Designing a minibinder for a DUF1033 protein

A tryptophan on a short helical stretch, with a phenylalanine two positions along in the adjoining loop, marks this site on a DUF1033 family protein from Falsibacillus. Around the pair lie glutamates and aspartates, along with an arginine and a lysine.

The target sequence, possibly one domain of the protein: MSTSWKVILTKGENEPWWFFEGWEKDIVTEYSFEEKHDALVFFLEKLKTLHNEYPHHRQKNDSMAAFWNEEEKEFCEACDDDLQTYHGLLLMLDQKPYVPTDEEKAFFRV

The starting binder, a helical design of 87 residues: GAEILAYLRRQEAKIAAFLRDFVRRIASGELDPDLEDAKELIARRLRRFARRVLRRAGGGSPEFRALVERKAERIYERFTRELEALQ

Computed backbone of the complex, before any changes:
């Protein structure tokens, strides 16, 4: 029995939509929902909250977003460089980013 | 010295392997980024490669720095051409 609406928050050195090997280590919190409506409401509330908290953002395919502040960086001693921290937000259905319908897309934009 | 050149070779092999897999995932449809976003990602990773090697070398001689930069440029050109060919 598969029930797999999830909203995922990430924090790491990459935007969440690359899904590089090991990206799961960047997951800070994972919220599970049985119903699409509950997942969408939660995702959209998080999208708004993060949009208000961070000066910069980018979205991919409406259901994936990255937020950042250029002041929030993590020093990488091995690289002698500060790496940009990205806060990610994902809406997932069955372990894949949800693809909104054309009618829904207007609600996903901030 | 020989240690720094060996380190450069290892880091070059690592970044090449990473970028080969990245392009393969795009070619297979597993990833579908804008071309410009993919190029920016490659540039970001190559900058980290170069800085990592130069950090290990204590900044490096001007000649060594030029070598690292040329390698990064050639890797960038190789993989961005592969991306463009997928278009």
């Amino acid at each position: 029995m598969s029930t797999s609406w999830k909203v995922i928050l990430t924090k790491g050195e990459n935007e969440p939509w690359w899904f590089f090997e090991g990206w799961e280590k960047d997951i800070v919190t994972e919220y599970s929902f049985e119903e699409k409506h509950d997942a969408l409401v939660f995702f959209l509330e998080k999208l708004k909250t993060l949009h208000n908290e961070y000066p910069h953002h980018r979205q991919k395919n409406d259901s994936m977003a990255a937020f950042w502040n250029e002041e929030e960086k993590e020093f990488c001693e091995a690289c002698d460089d500060d790496l940009q921290t990205y806060h990610g937000l994902l809406l997932m259905l069955d372990q894949k980013p949800y693809v909104p319908t054309d009618e829904e897309k207007a609600f996903f934009r901030v | 010295g020989a240690e720094i050149l060996a380190y450069l070779r290892r880091q070059e092999a690592k970044i090449a392997a990473f970028l080969r897999d990245f392009v393969r995932r795009i070619a297979s449809g597993e990833l579908d980024p804008d071309l410009e976003d993919a190029k920016e990602l490659i540039a970001r990773r190559l900058r980290r490669f170069a800085r990592r090697v130069l950090r290990r070398a204590g900044g490096g001689s001007p000649e060594f720095r030029a070598l690292v930069e040329r390698k990064a440029e050639r890797i960038y050109e190789r993989f961005t051409r592969e991306l463009e060919a997928l278009q």

The structures and binding outcomes here are all predictions, with no affinity measurements behind them. Each mutant is built on the best design so far and compared with it.

1. What do R51K and R55N do together on the binder's second helix? Predicted binding is essentially unchanged, and neither is kept. K51 preserves the salt bridge to target D81 but gives up a hydrogen bond to the backbone of target D80. N55 trades a salt bridge with target E77 for hydrogen bonding that extends to the backbone of target A78. Gains and losses may roughly cancel.

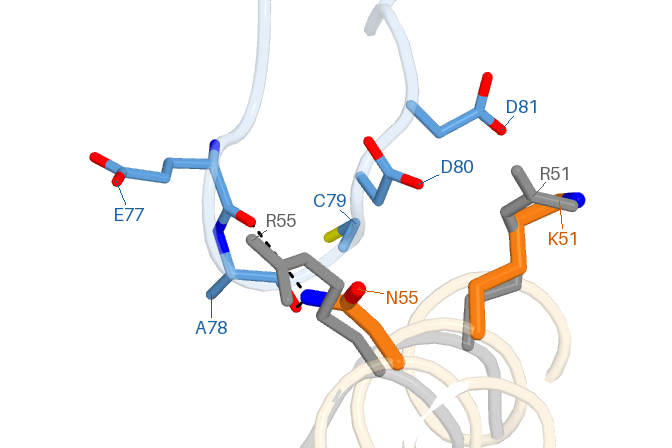
R51K and R55N beside target residues E77 through D81, with old side chains in gray, new ones in orange and the target in blue. These views use one predicted model apiece and draw its polar contacts as dashes; the text follows the consensus of the predictions, so the two can differ.

2. What if R55N is paired with D21R on the first helix? This mutant comes out ahead in the prediction, and both substitutions are carried forward. N55 again bonds to the backbone of target E77 and A78, and binder R48 gains a bond to the backbone of target E13. Position 21 makes no steady contact either way, though added positive charge may suit this acidic target. Both contact changes also appeared in the first mutant, so they alone do not explain the gain.

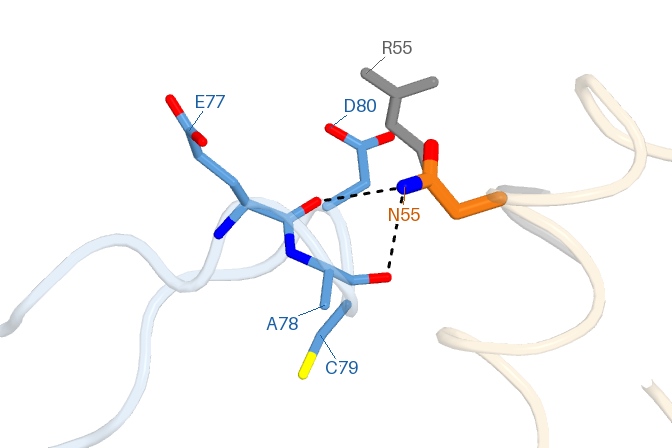
R55N with target E77, A78, C79 and D80.

3. How does F18I on the first helix fare? It is computed to be strongly unfavorable and is dropped. Binder F18 rests against target F20, and with isoleucine there the binder has no reliably modelled placement. A shorter, branched side chain probably cannot replace the broad face of the ring.

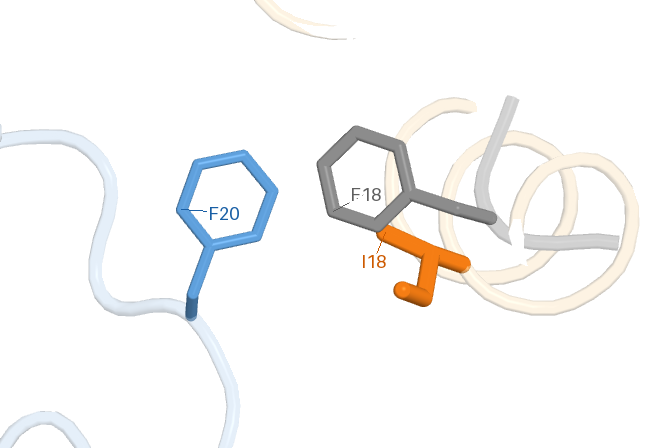
F18I with target F20.

4. And the same exchange one turn along, F22I? The mutant is expected to be a weaker binder, so F22 stays. The phenylalanine spans target W18 and F20, whereas isoleucine reaches only F20. Some polar contacts appear elsewhere, but apparently they do not make up for leaving the tryptophan.

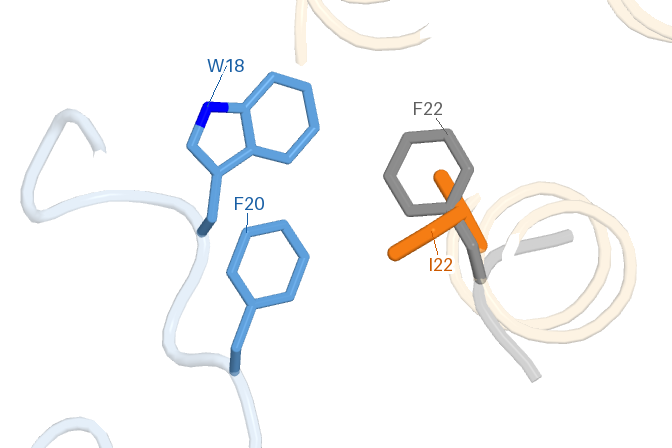
F22I with target W18 and F20.

5. What comes of L41M on the second helix plus E73D on the third? The pair is predicted to stabilize the complex and joins the best design so far. Like leucine, M41 lies against target W18 and F20, and binder R44 gains a hydrogen bond to target N14. Flexible methionine may fit the rings more comfortably. Position 73 has no steady target contact before or after, but neither substitution is tested alone.

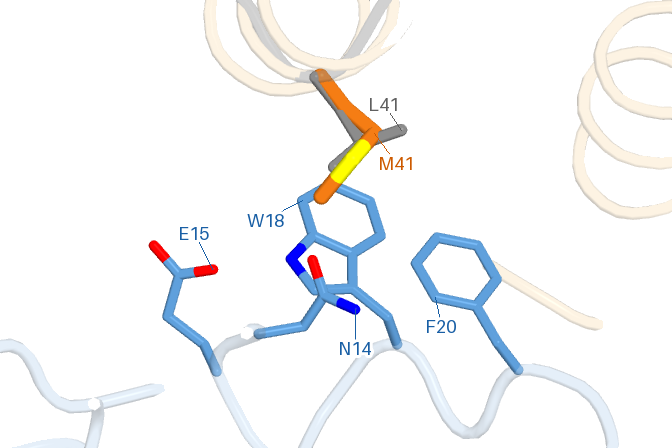
L41M with target N14, E15, W18 and F20.

6. What happens with D34N, in the loop after the first helix, and R44M? Predicted binding is sharply reduced, and both are discarded. The model no longer settles on a docked arrangement. Binder D34 only grazes target K60 by this stage, while R44 has a hydrogen bond to target N14 and a salt bridge to E15. Methionine can replace neither, making it the likelier cause.

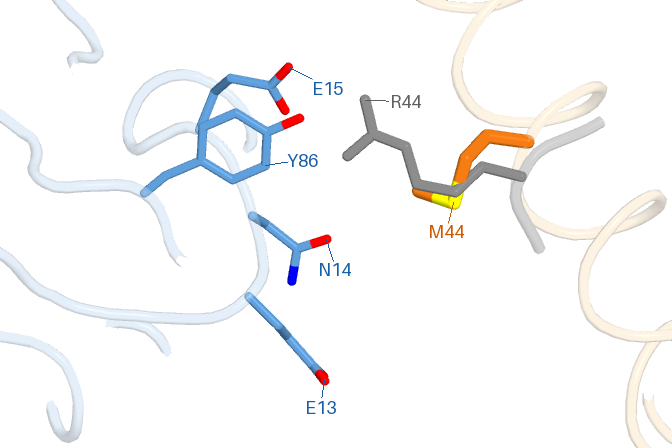
R44M with target E13, N14, E15 and Y86.

7. How about P33E in that loop, combined with R51F? The combination comes out far behind in the prediction, with no dependable binding geometry, and is set aside. Binder P33 normally sits against target W18, and R51 engages the backbone of target C79 and D80 and the charge of D81. Either an acid beside the tryptophan or a bulky ring beside the aspartates could be responsible.

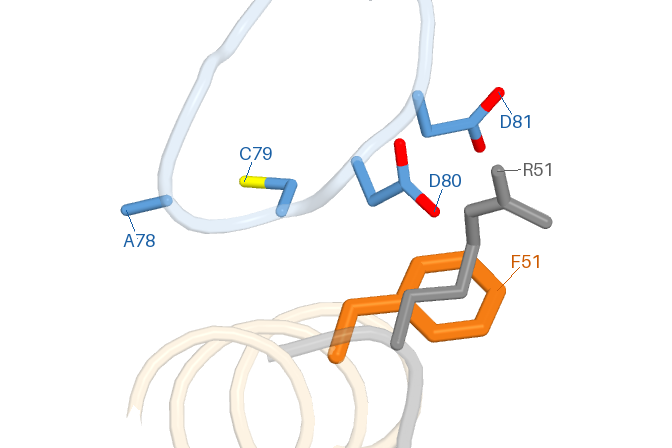
R51F with target A78, C79, D80 and D81.

8. What does reversing a charge on the second helix with R47D do? It is predicted to destabilize the complex, so arginine remains. A salt bridge to target D81 gives way to two acids close together, and binder R51 loses its bonds to the backbone of target C79 and D80. Repulsion plausibly pushes this part of the helix away.

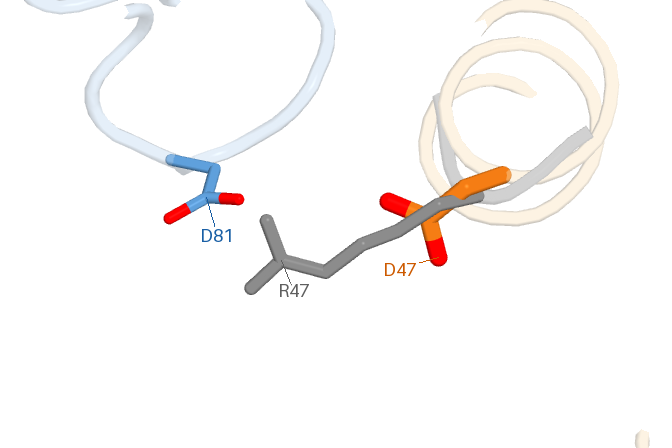
R47D with target D81.

9. What about R45Q, on the same helix? Predicted binding is improved, and Q45 is carried forward. The arginine leans on target F20, while glutamine only brushes F20 and N14. Meanwhile binder R48 gains a hydrogen bond to target N14. Removing a long, charged side chain may let its neighbors settle better.

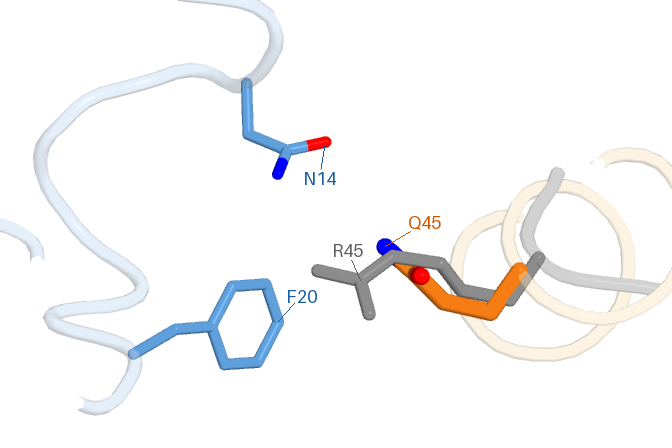
R45Q with target N14 and F20.

10. What is the effect of adding a hydroxyl with F18Y? The mutant is expected to be a much weaker binder and is not kept. Y18 still meets target F20, but farther off, binder R51 loses touch with target C79 and N55 loses its bond to the backbone of E77. These contacts hardly explain so large a drop; perhaps the hydroxyl fits poorly and shifts the binder.

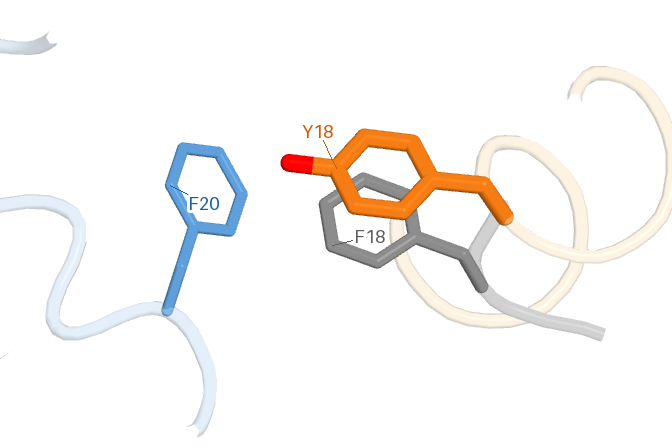
F18Y with target F20.

11. How does R51L, on its own, compare? Predicted binding holds about level, and the design retains R51. Leucine still packs against target C79 and D81, although the D81 salt bridge disappears and binder R52 loses contact with C79. The charge at position 51 therefore seems dispensable when a suitable side chain covers the surface.

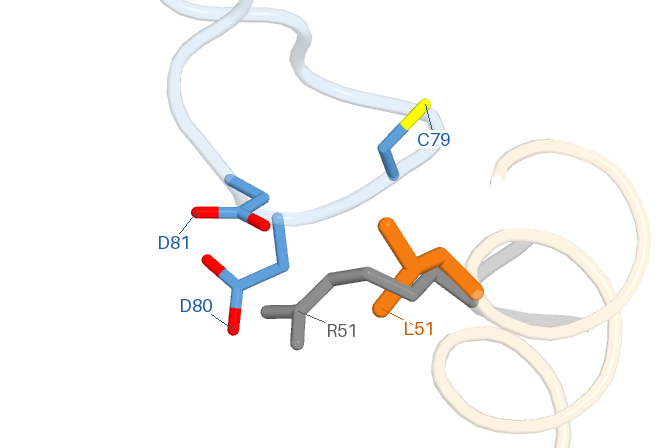
R51L with target C79, D80 and D81.

12. Does it matter if R44I places a hydrophobic residue four to seven positions earlier on that helix than R48 and R51? It is computed to be highly unfavorable, and R44 stays. The arginine bonds to target N14, pairs with E15 and rests on Y86, while isoleucine makes no steady contact. This single substitution suggests that the position needs reach and positive charge.

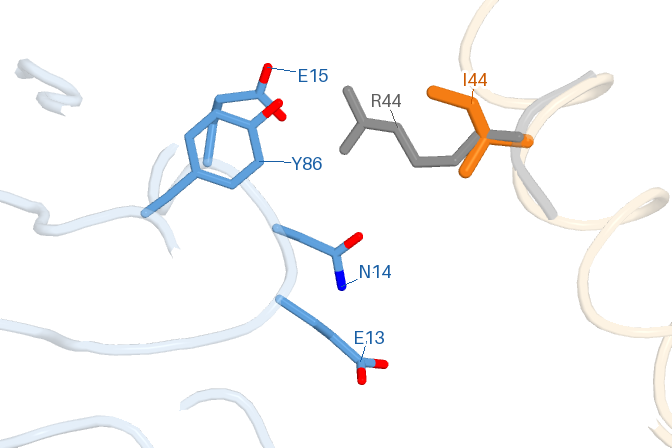
R44I with target E13, N14, E15 and Y86.

13. What follows from combining M41K and R44F? The pair is predicted to destabilize the complex severely and is dropped. No convincing docked structure emerges. Lysine brings a charge to where methionine covers target W18 and F20, and phenylalanine cannot supply the arginine's polar bonds to target N14 and E15. Either could be enough.

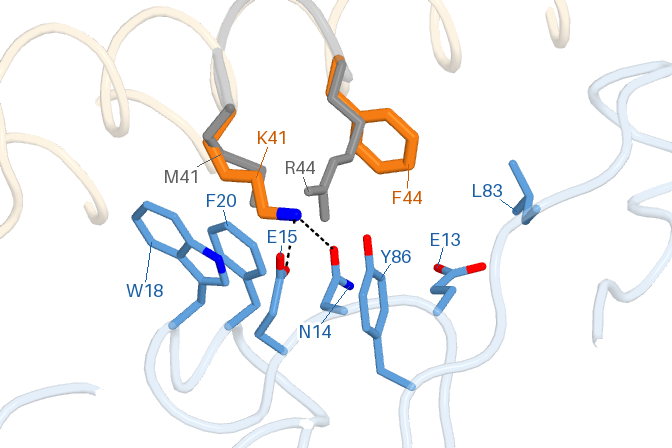
M41K and R44F with target E13, N14, E15, W18, F20, L83 and Y86.

14. How does the first helix respond to F22Y? Predicted binding falls steeply, so F22 remains. Tyrosine keeps contact with target F20 but loses W18, as do binder R25, L31 and P33. New polar contacts, including a salt bridge from binder R21 to target E21, do not compensate. The hydroxyl seems to disrupt the cluster around the tryptophan.

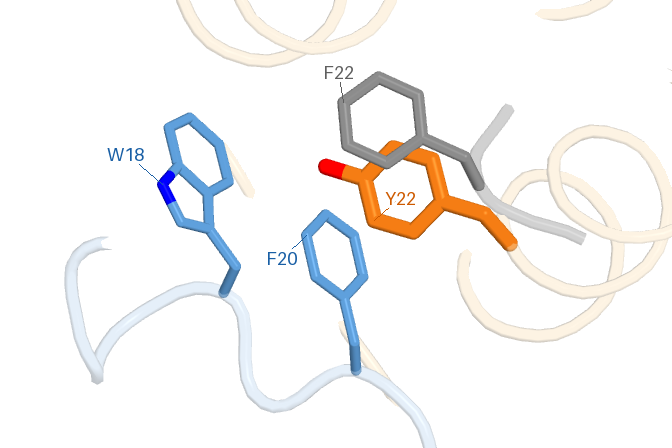
F22Y with target W18 and F20.

15. What do R25Q on the first helix and L31F in the following loop bring? This mutant comes out well behind in the prediction, by a large margin, and is discarded. F31 touches target F20 in addition to W18, but Q25 loses the arginine's hydrogen bonds to the backbone of target W18 and F19. Glutamine may be too short, though crowding by the new ring could also contribute.

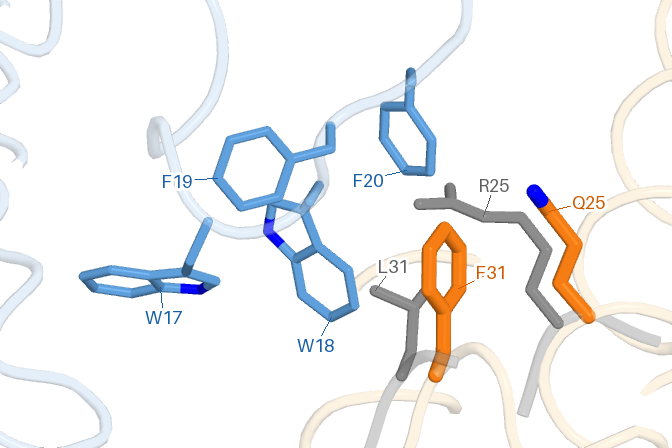
R25Q and L31F with target W17, W18, F19 and F20.

16. What does Q45I change? Predicted binding stays much the same, and Q45 is retained. Isoleucine only skims target F20 and loses glutamine's faint contact with N14. The position appears to accept a medium-sized neutral residue, whether polar or not.

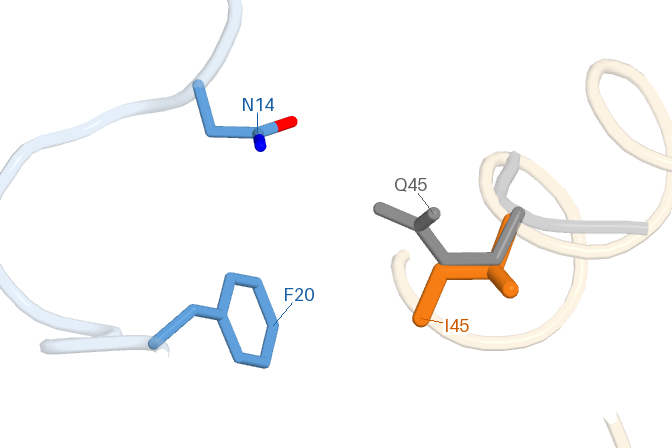
Q45I with target N14 and F20.

17. What happens when D37F puts a ring on the second helix? It is computed to be very unfavorable and is not adopted. Phenylalanine packs against target W18 and R58, but the aspartate's salt bridges to R58 and K60 are gone. Binder E40 picks up R58, while binder R52 loses target A78 and C79. Charge pairing seems worth more here than added hydrophobic surface.

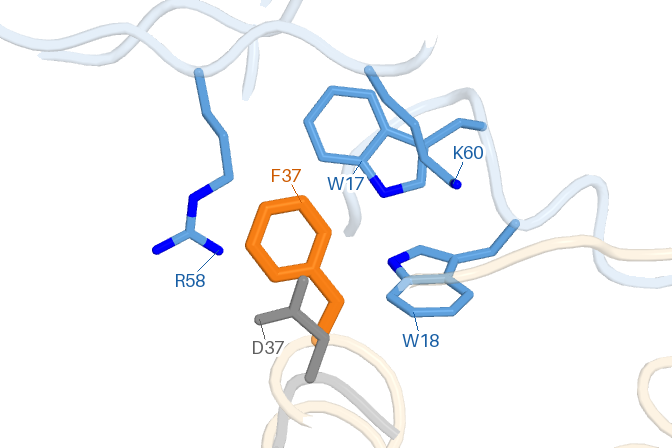
D37F with target W17, W18, R58 and K60.

The best design overall is the ninth mutant, carrying D21R, L41M, R45Q, R55N and E73D. Its interface is confidently modelled, and it is expected to bind far more strongly than the starting design.

The final sequence: GAEILAYLRRQEAKIAAFLRRFVRRIASGELDPDLEDAKEMIARQLRRFARRVLNRAGGGSPEFRALVERKADRIYERFTRELEALQ

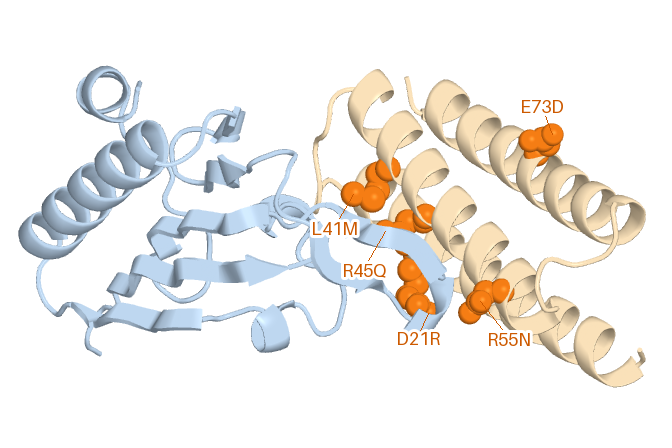
The final complex, with the target in pale blue, the binder in pale orange and side chains that differ from the start as orange spheres.

The predictions favor a close hydrophobic fit around target W18 and F20, supplied by binder F18, F22, L31, P33 and M41. Positions 18 and 22 prefer phenylalanine, with both isoleucine and tyrosine predicted to weaken binding. Beside them, R25 reaches the backbone of target W18 and F19.

Around that core, the predictions favor complementary charges: binder D37 facing target R58 and K60, R44 facing E15, and R48 facing E13. Hydrophobic replacements at 37 or 44 are best avoided, as is an acid at 47, near target D81. Binder R52 and N55 cover the target's stretch from E77 to D80. There is more freedom at position 51, where leucine does as well as arginine in the prediction, and at position 45, which favors a modest, uncharged side chain.